Scientist: The surface this nanobody covers combines a helical stretch, bearing both hydrophobic and charged side chains, with an acidic loop beside a strand. It belongs to a DUF6894 family protein from Phenylobacterium sp.

The target sequence is: MPKFYFHTQDGHVTHDEDGTILPNLASARREAVRISCQMLRMREDEFWLTRSWQMTVTDEVGLVLFPIDVAAHLSPAVAGTLP

The starting nanobody is: QVQLVESGGGLVQAGGSLRLSCAASGRGAGNYPIGWFRQAQGKEREFVATINWLDGSTYYTNSVKGRFTISRDDATNTVYLQMNSLKPEDTAIYYCAAAGVYYPRRPMRESNAAYWGQGTQVTVSS

Colleague: Every structure and binding effect here is computed, not measured. Numbering runs sequentially along each chain, without an antibody scheme. Each design is built on and compared with the best so far, the incumbent.

Scientist: The first design combines N31W, N52S and Y103F. What do the original residues touch?

Colleague: In CDR1, Asn31 hydrogen-bonds to the target's Arg41 and Glu44, while Asn52 in CDR2 grazes its Gln38. In CDR3, Tyr103 bonds to the target's Phe6 backbone and rests against its Asp16 and Ile35. Predicted binding is greatly reduced, and no reliable pose emerges. Lost hydrogen bonds may contribute.

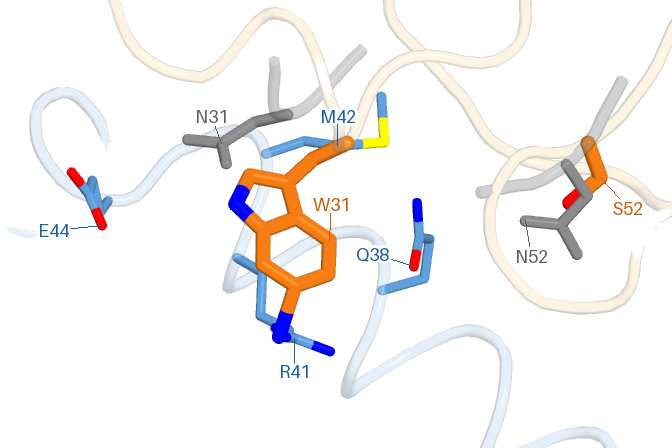
N31W and N52S are shown near target Gln38, Arg41 and Glu44, with old side chains gray, new ones orange and target residues blue. Only one of the repeated predictions is pictured each time, with dashes for its possible hydrogen bonds; the text follows the consensus of the predictions, so the two can differ.

Scientist: What about N31P, Y32I and Y102F?

Colleague: Besides Asn31, this replaces Tyr32, which brushes target Met42, and Tyr102, which lies against target Gln38. Predicted affinity decreases sharply. The binding geometry is uncertain; proline might distort CDR1, but its effect cannot be separated from the others.

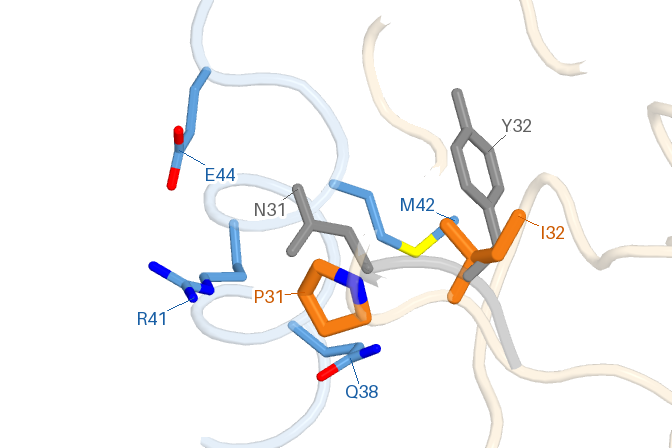
N31P and Y32I appear beside target Gln38, Arg41, Met42 and Glu44.

Scientist: And A99S with Y102W, both in CDR3?

Colleague: Ala99 just reaches target Met42, and Tyr102 contacts target Gln38. The pair is expected to enhance affinity, and this design becomes the incumbent. Ser99 remains marginal, but Trp102 covers the target's Ile35 as well as Gln38, and binder Tyr103 gains contact with target Met39. The broader ring probably buries more of the helix, though neither replacement is tested alone.

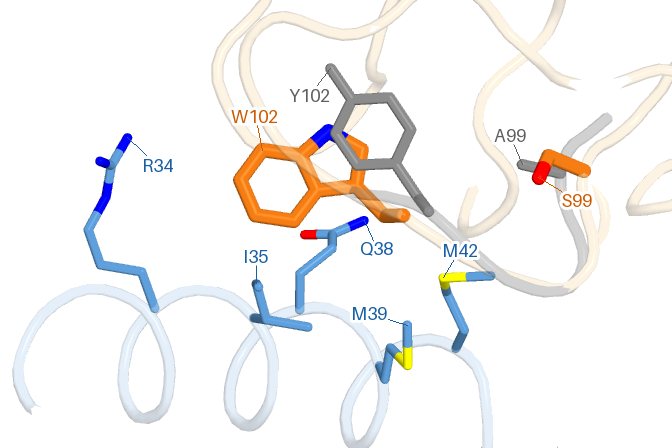
Y102W and A99S are drawn with target Ile35, Gln38, Met39 and Met42.

Scientist: How do L54D, G100F and S111L fare?

Colleague: Leu54 in CDR2 leans on target Gln38, the Gly100 backbone hydrogen-bonds to target Arg43, and Ser111 has no consistent partner. Predicted binding is reduced. Phe100 keeps the backbone bond and Asp54 forms a salt bridge with target Arg34, but binder Arg109 loses its bridge to target Glu17. The new charge pair may not repay the cost of shedding water.

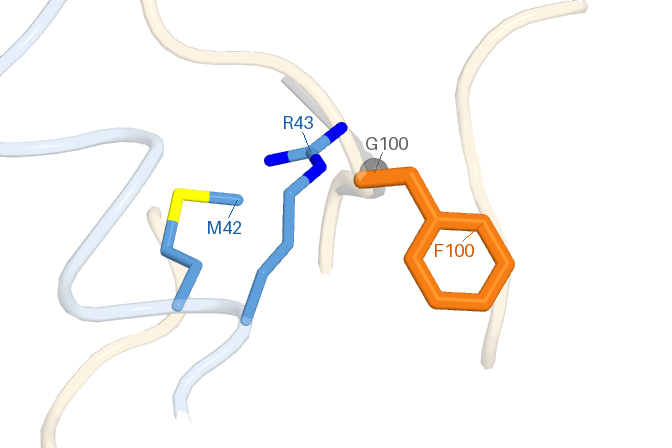
G100F is shown beside target Met42 and Arg43.

Scientist: What happens with Y32N and N52T?

Colleague: In the incumbent, Tyr32 sits against target Met42, while Asn52 makes no lasting contact. Predicted affinity decreases greatly, leaving no dependable model of the complex. Removing an aromatic ring from the methionine is one plausible cause.

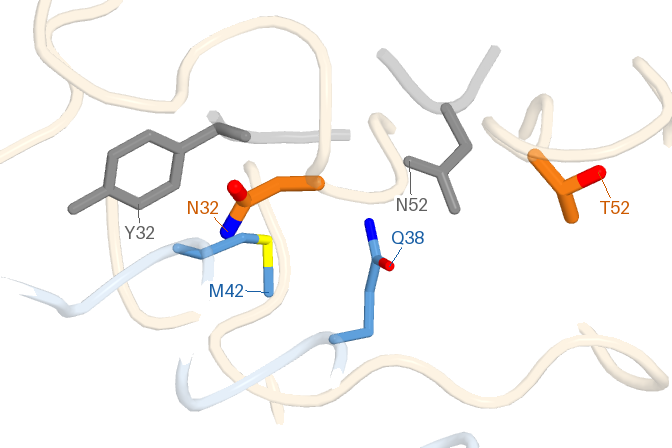
Y32N and N52T appear with target Gln38 and Met42.

Scientist: What does V101I do alone?

Colleague: Val101 in CDR3 nestles against target Met39. The replacement is expected to reduce affinity. Ile101 keeps that contact, but binder Tyr103 loses its own with the same methionine, suggesting that even one extra carbon crowds the neighbouring ring.

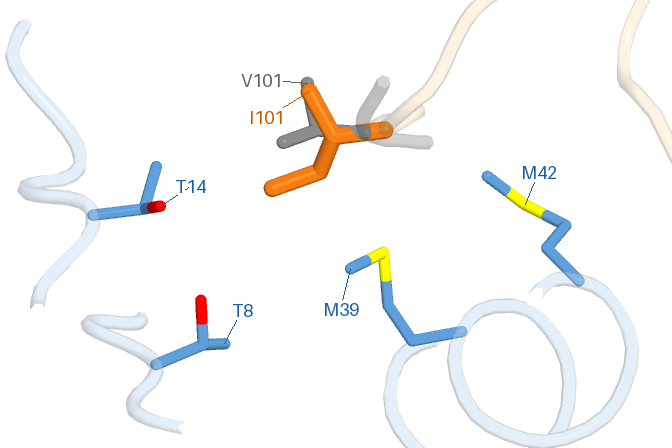
V101I is drawn among target Thr8, Thr14, Met39 and Met42.

Scientist: And L54F with R106K?

Colleague: Leu54 contacts target Gln38. Arg106 in CDR3 reaches the target's acidic loop, forming a salt bridge with Asp16 and hydrogen bonds with Thr20 and the Gly19 backbone. Predicted binding is much reduced, with no trustworthy pose. Lysine keeps the charge but probably cannot reproduce arginine's spread of hydrogen bonds; Phe54 may also contribute.

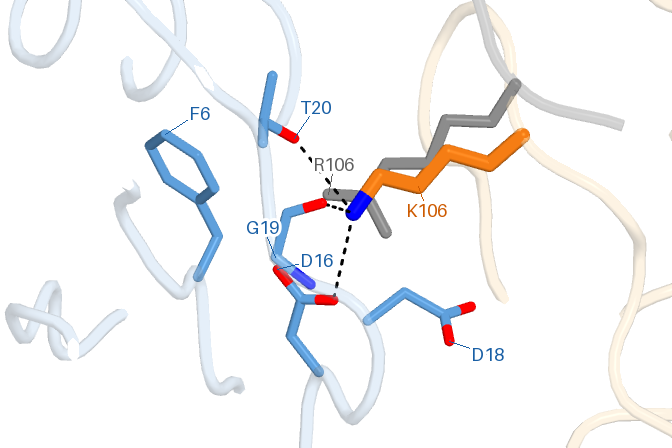
R106K is shown with target Asp16, Asp18, Gly19 and Thr20.

Scientist: What follows from R27L, G100A and P104L?

Colleague: Arg27 in CDR1 pairs with target Asp45, Gly100 bonds to target Arg43, and Pro104 lies against target Glu31 and Ile35. Together the replacements are expected to reduce affinity severely. The new contacts are unresolved, but losing a salt bridge and a loop-stiffening proline could both matter.

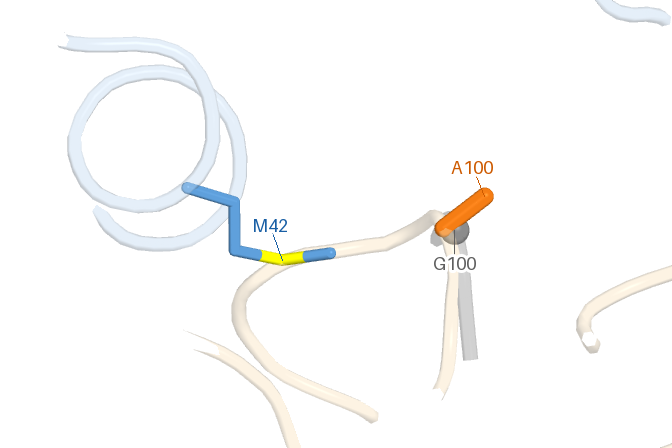
G100A appears near target Met42, with the variant overlaid on the earlier design's pose.

Scientist: And G100S by itself?

Colleague: Gly100 engages target Arg43 through its backbone. Predicted binding is essentially unchanged, so the incumbent keeps glycine. Ser100 makes the same bond, and its small side chain seems to fit without adding anything.

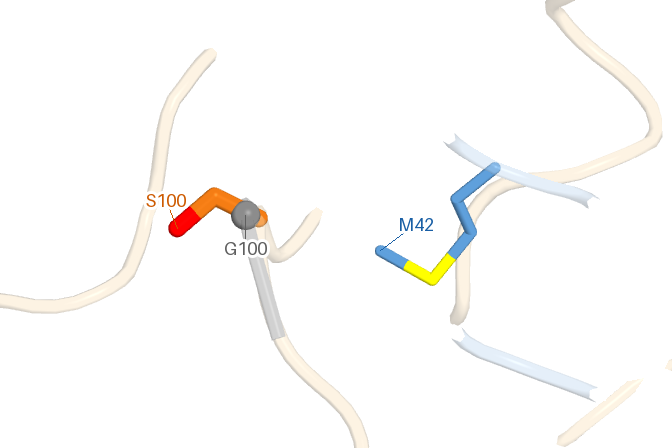
G100S is drawn beside target Met42.

Scientist: How about pairing Y103F with R106K?

Colleague: Tyr103 lies against the target's Asp16, Ile35 and Met39, and Arg106 holds the acidic loop. Predicted affinity decreases steeply, and the nanobody cannot be placed with confidence. Both replacements are conservative, so an aromatic ring and a positive charge seem insufficient: the hydroxyl, the guanidinium group or both probably matter.

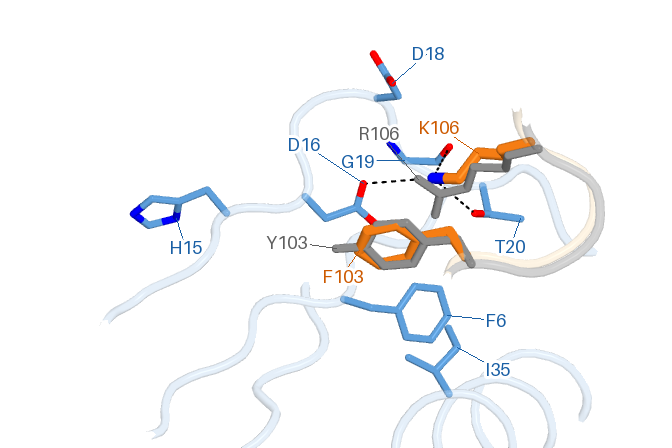
R106K and Y103F appear with target Phe6, Asp16, Gly19, Thr20 and Ile35.

Scientist: What about R27Y, W102V and R106L?

Colleague: Arg27 bridges to target Asp45, Trp102 covers target Ile35 and Gln38, and Arg106 pairs with target Asp16. Predicted binding is greatly reduced. No clear pose remains to inspect, but removing two charges and a large ring plausibly weakens several parts of the interface at once.

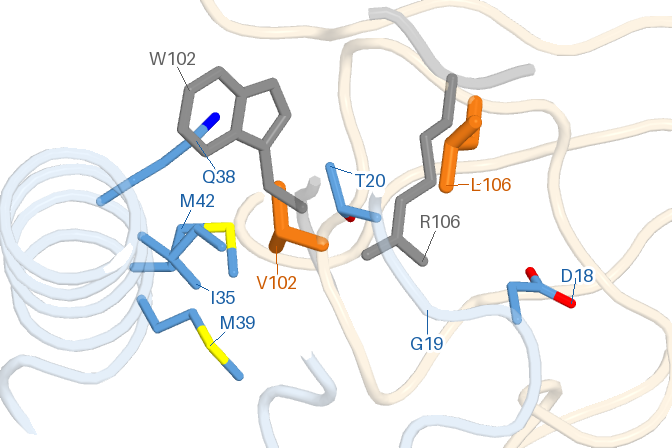
W102V and R106L are shown with target Gly19, Thr20, Ile35 and Gln38.

Scientist: What does V101Y give?

Colleague: Val101 has target Met39 as its partner. With tyrosine there, predicted affinity decreases. Yet Tyr101 hydrogen-bonds to the target's Thr14 and presses against its Thr14, Met39 and Arg43. These contacts do not explain the result, although both tyrosine and isoleucine may be too large here.

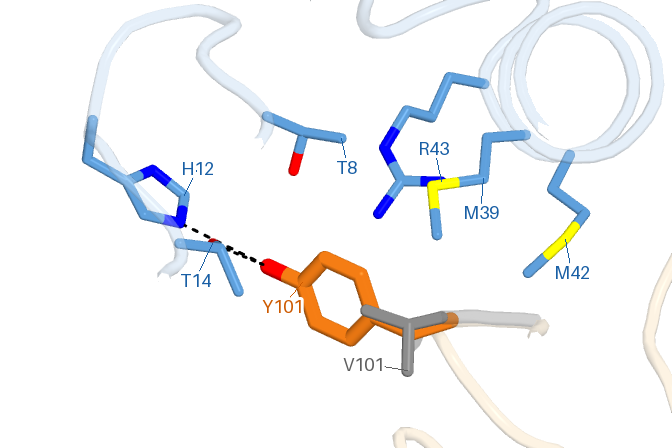
V101Y is drawn among target Thr14, Met39, Met42 and Arg43.

Scientist: And R105L with R106N?

Colleague: Arg105 forms a salt bridge with target Glu31 while sitting near the like-charged target Arg34; Arg106 grips the acidic loop. The pair is expected to reduce affinity substantially, and the pose is uncertain. Any relief from repulsion is probably outweighed by losing the arginines' favorable contacts.

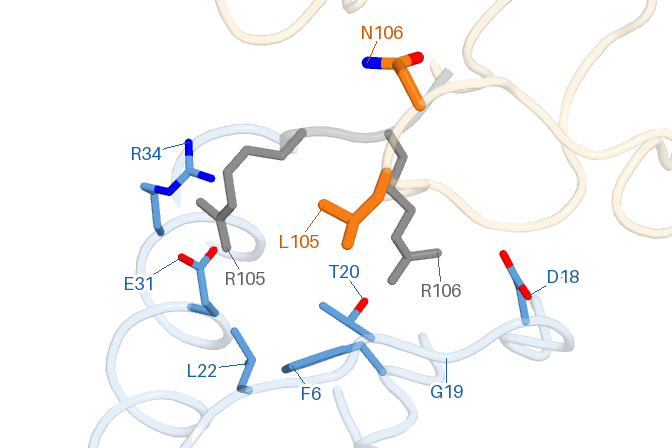
R106N and R105L appear near target Gly19, Thr20, Glu31 and Arg34.

Scientist: What happens with W53A?

Colleague: Trp53 in CDR2 only skims target Arg41. Predicted binding is improved, and Ala53 joins the incumbent. It lightly touches target Gln38 and Arg41, while the backbone of binder Leu54 gains a hydrogen bond to that glutamine. Removing a bulky, little-used ring may let CDR2 settle against the helix.

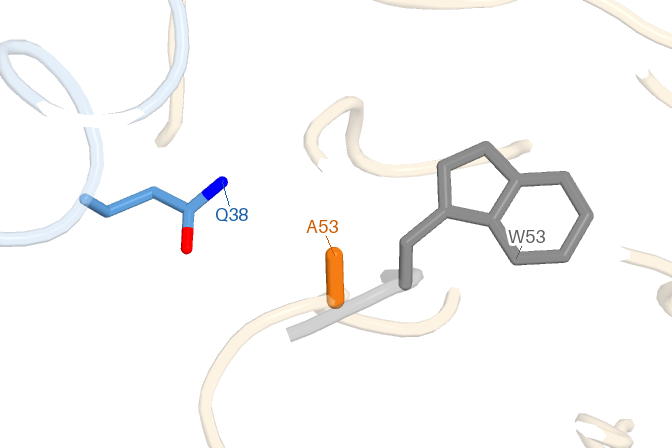
W53A is shown beside target Gln38.

Scientist: How does P104K fare?

Colleague: Pro104 rests on target Glu31 and Ile35. Predicted affinity decreases sharply, with no credible pose, even though lysine could in principle pair with the glutamate. Proline's compact ring may hold CDR3 in shape, which would also fit the earlier design containing Leu104.

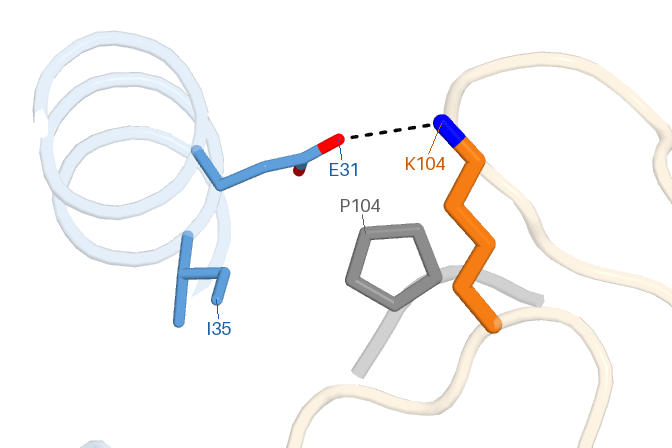
P104K is drawn with target Glu31 and Ile35.

Scientist: What about G30S, N31L and L54V?

Colleague: Gly30 grazes target Arg41. Asn31 hydrogen-bonds to the target's Arg41 and Glu44 and, through its own backbone, to target Gln38. Leu54 bonds to that glutamine and lies against it and target Arg41. The combination is expected to enhance affinity, and all three replacements are carried forward.

Leu31 keeps the backbone bond and trades the others for packing across target Arg41 and Met42. Ser30 has no steady contact, and Val54 only brushes target Gln38. Around target Met42, binder Tyr32 gains a hydrogen bond to its backbone and binder Trp102 gains contact, while binder Pro33 loses it. Better enclosure of the methionine may explain the gain, but no single replacement can take the credit.

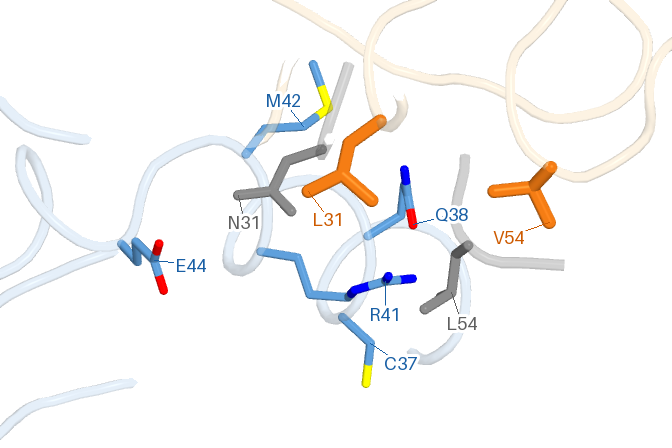
N31L and L54V appear with target Gln38, Arg41, Met42 and Glu44.

Scientist: And R27Y with R109N?

Colleague: Arg27 now forms salt bridges with target Glu44 and Asp45, and Arg109 with target Glu17 and Asp18. Predicted binding is greatly reduced, and no convincing pose appears. Losing positive charge opposite both acidic patches is a likely cause.

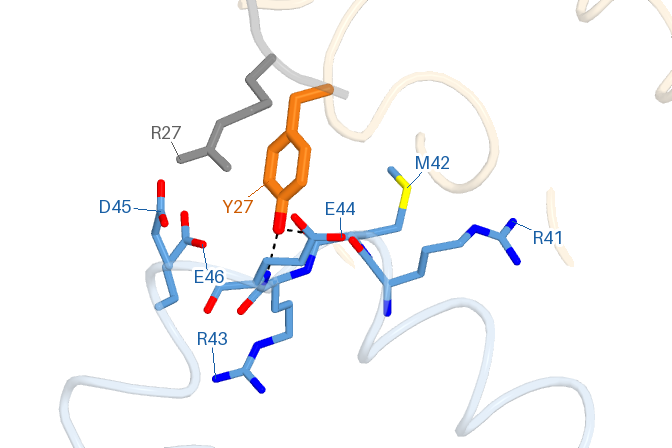
R27Y is shown near target Arg43, Glu44, Asp45 and Glu46.

Scientist: Which design is best overall?

Colleague: The one carrying G30S, N31L, W53A, L54V, A99S and Y102W. Its predicted binding is greatly improved over the start, and its interface is modelled with confidence.

Its sequence is: QVQLVESGGGLVQAGGSLRLSCAASGRGASLYPIGWFRQAQGKEREFVATINAVDGSTYYTNSVKGRFTISRDDATNTVYLQMNSLKPEDTAIYYCAASGVWYPRRPMRESNAAYWGQGTQVTVSS

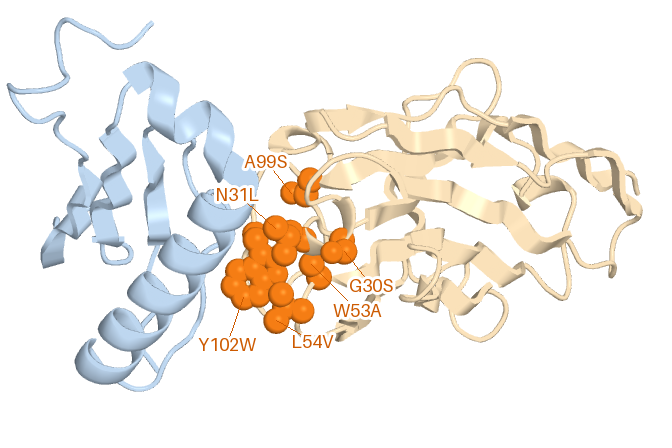
The whole final complex shows the target in pale blue and the binder in pale orange, with side chains that differ from the start as orange spheres.

Scientist: So what does this target want from a binder?

Colleague: The predictions favor a hydrophobic centre flanked by arginines. The binder's Leu31, Tyr32, Val101, Trp102, Tyr103 and Pro104 cover the target's helical face around Ile35, Gln38, Met39 and Met42. That suggests aliphatic packing at 31, a broad ring at 102, compact valine at 101, proline at 104, and tyrosines at 32 and 103 that also hydrogen-bond to the target backbone. Around them, binder Arg27 meets target Glu44 and Asp45, binder Arg105 meets target Glu31, and binder Arg106 and Arg109 hold the acidic loop.

Small residues appear to suit binder positions 53 and 100. Single replacements argue against enlarging Val101 or putting lysine in place of Pro104. The predictions also disfavor removing the arginines, even for lysine at 106, though that evidence comes entirely from combined replacements.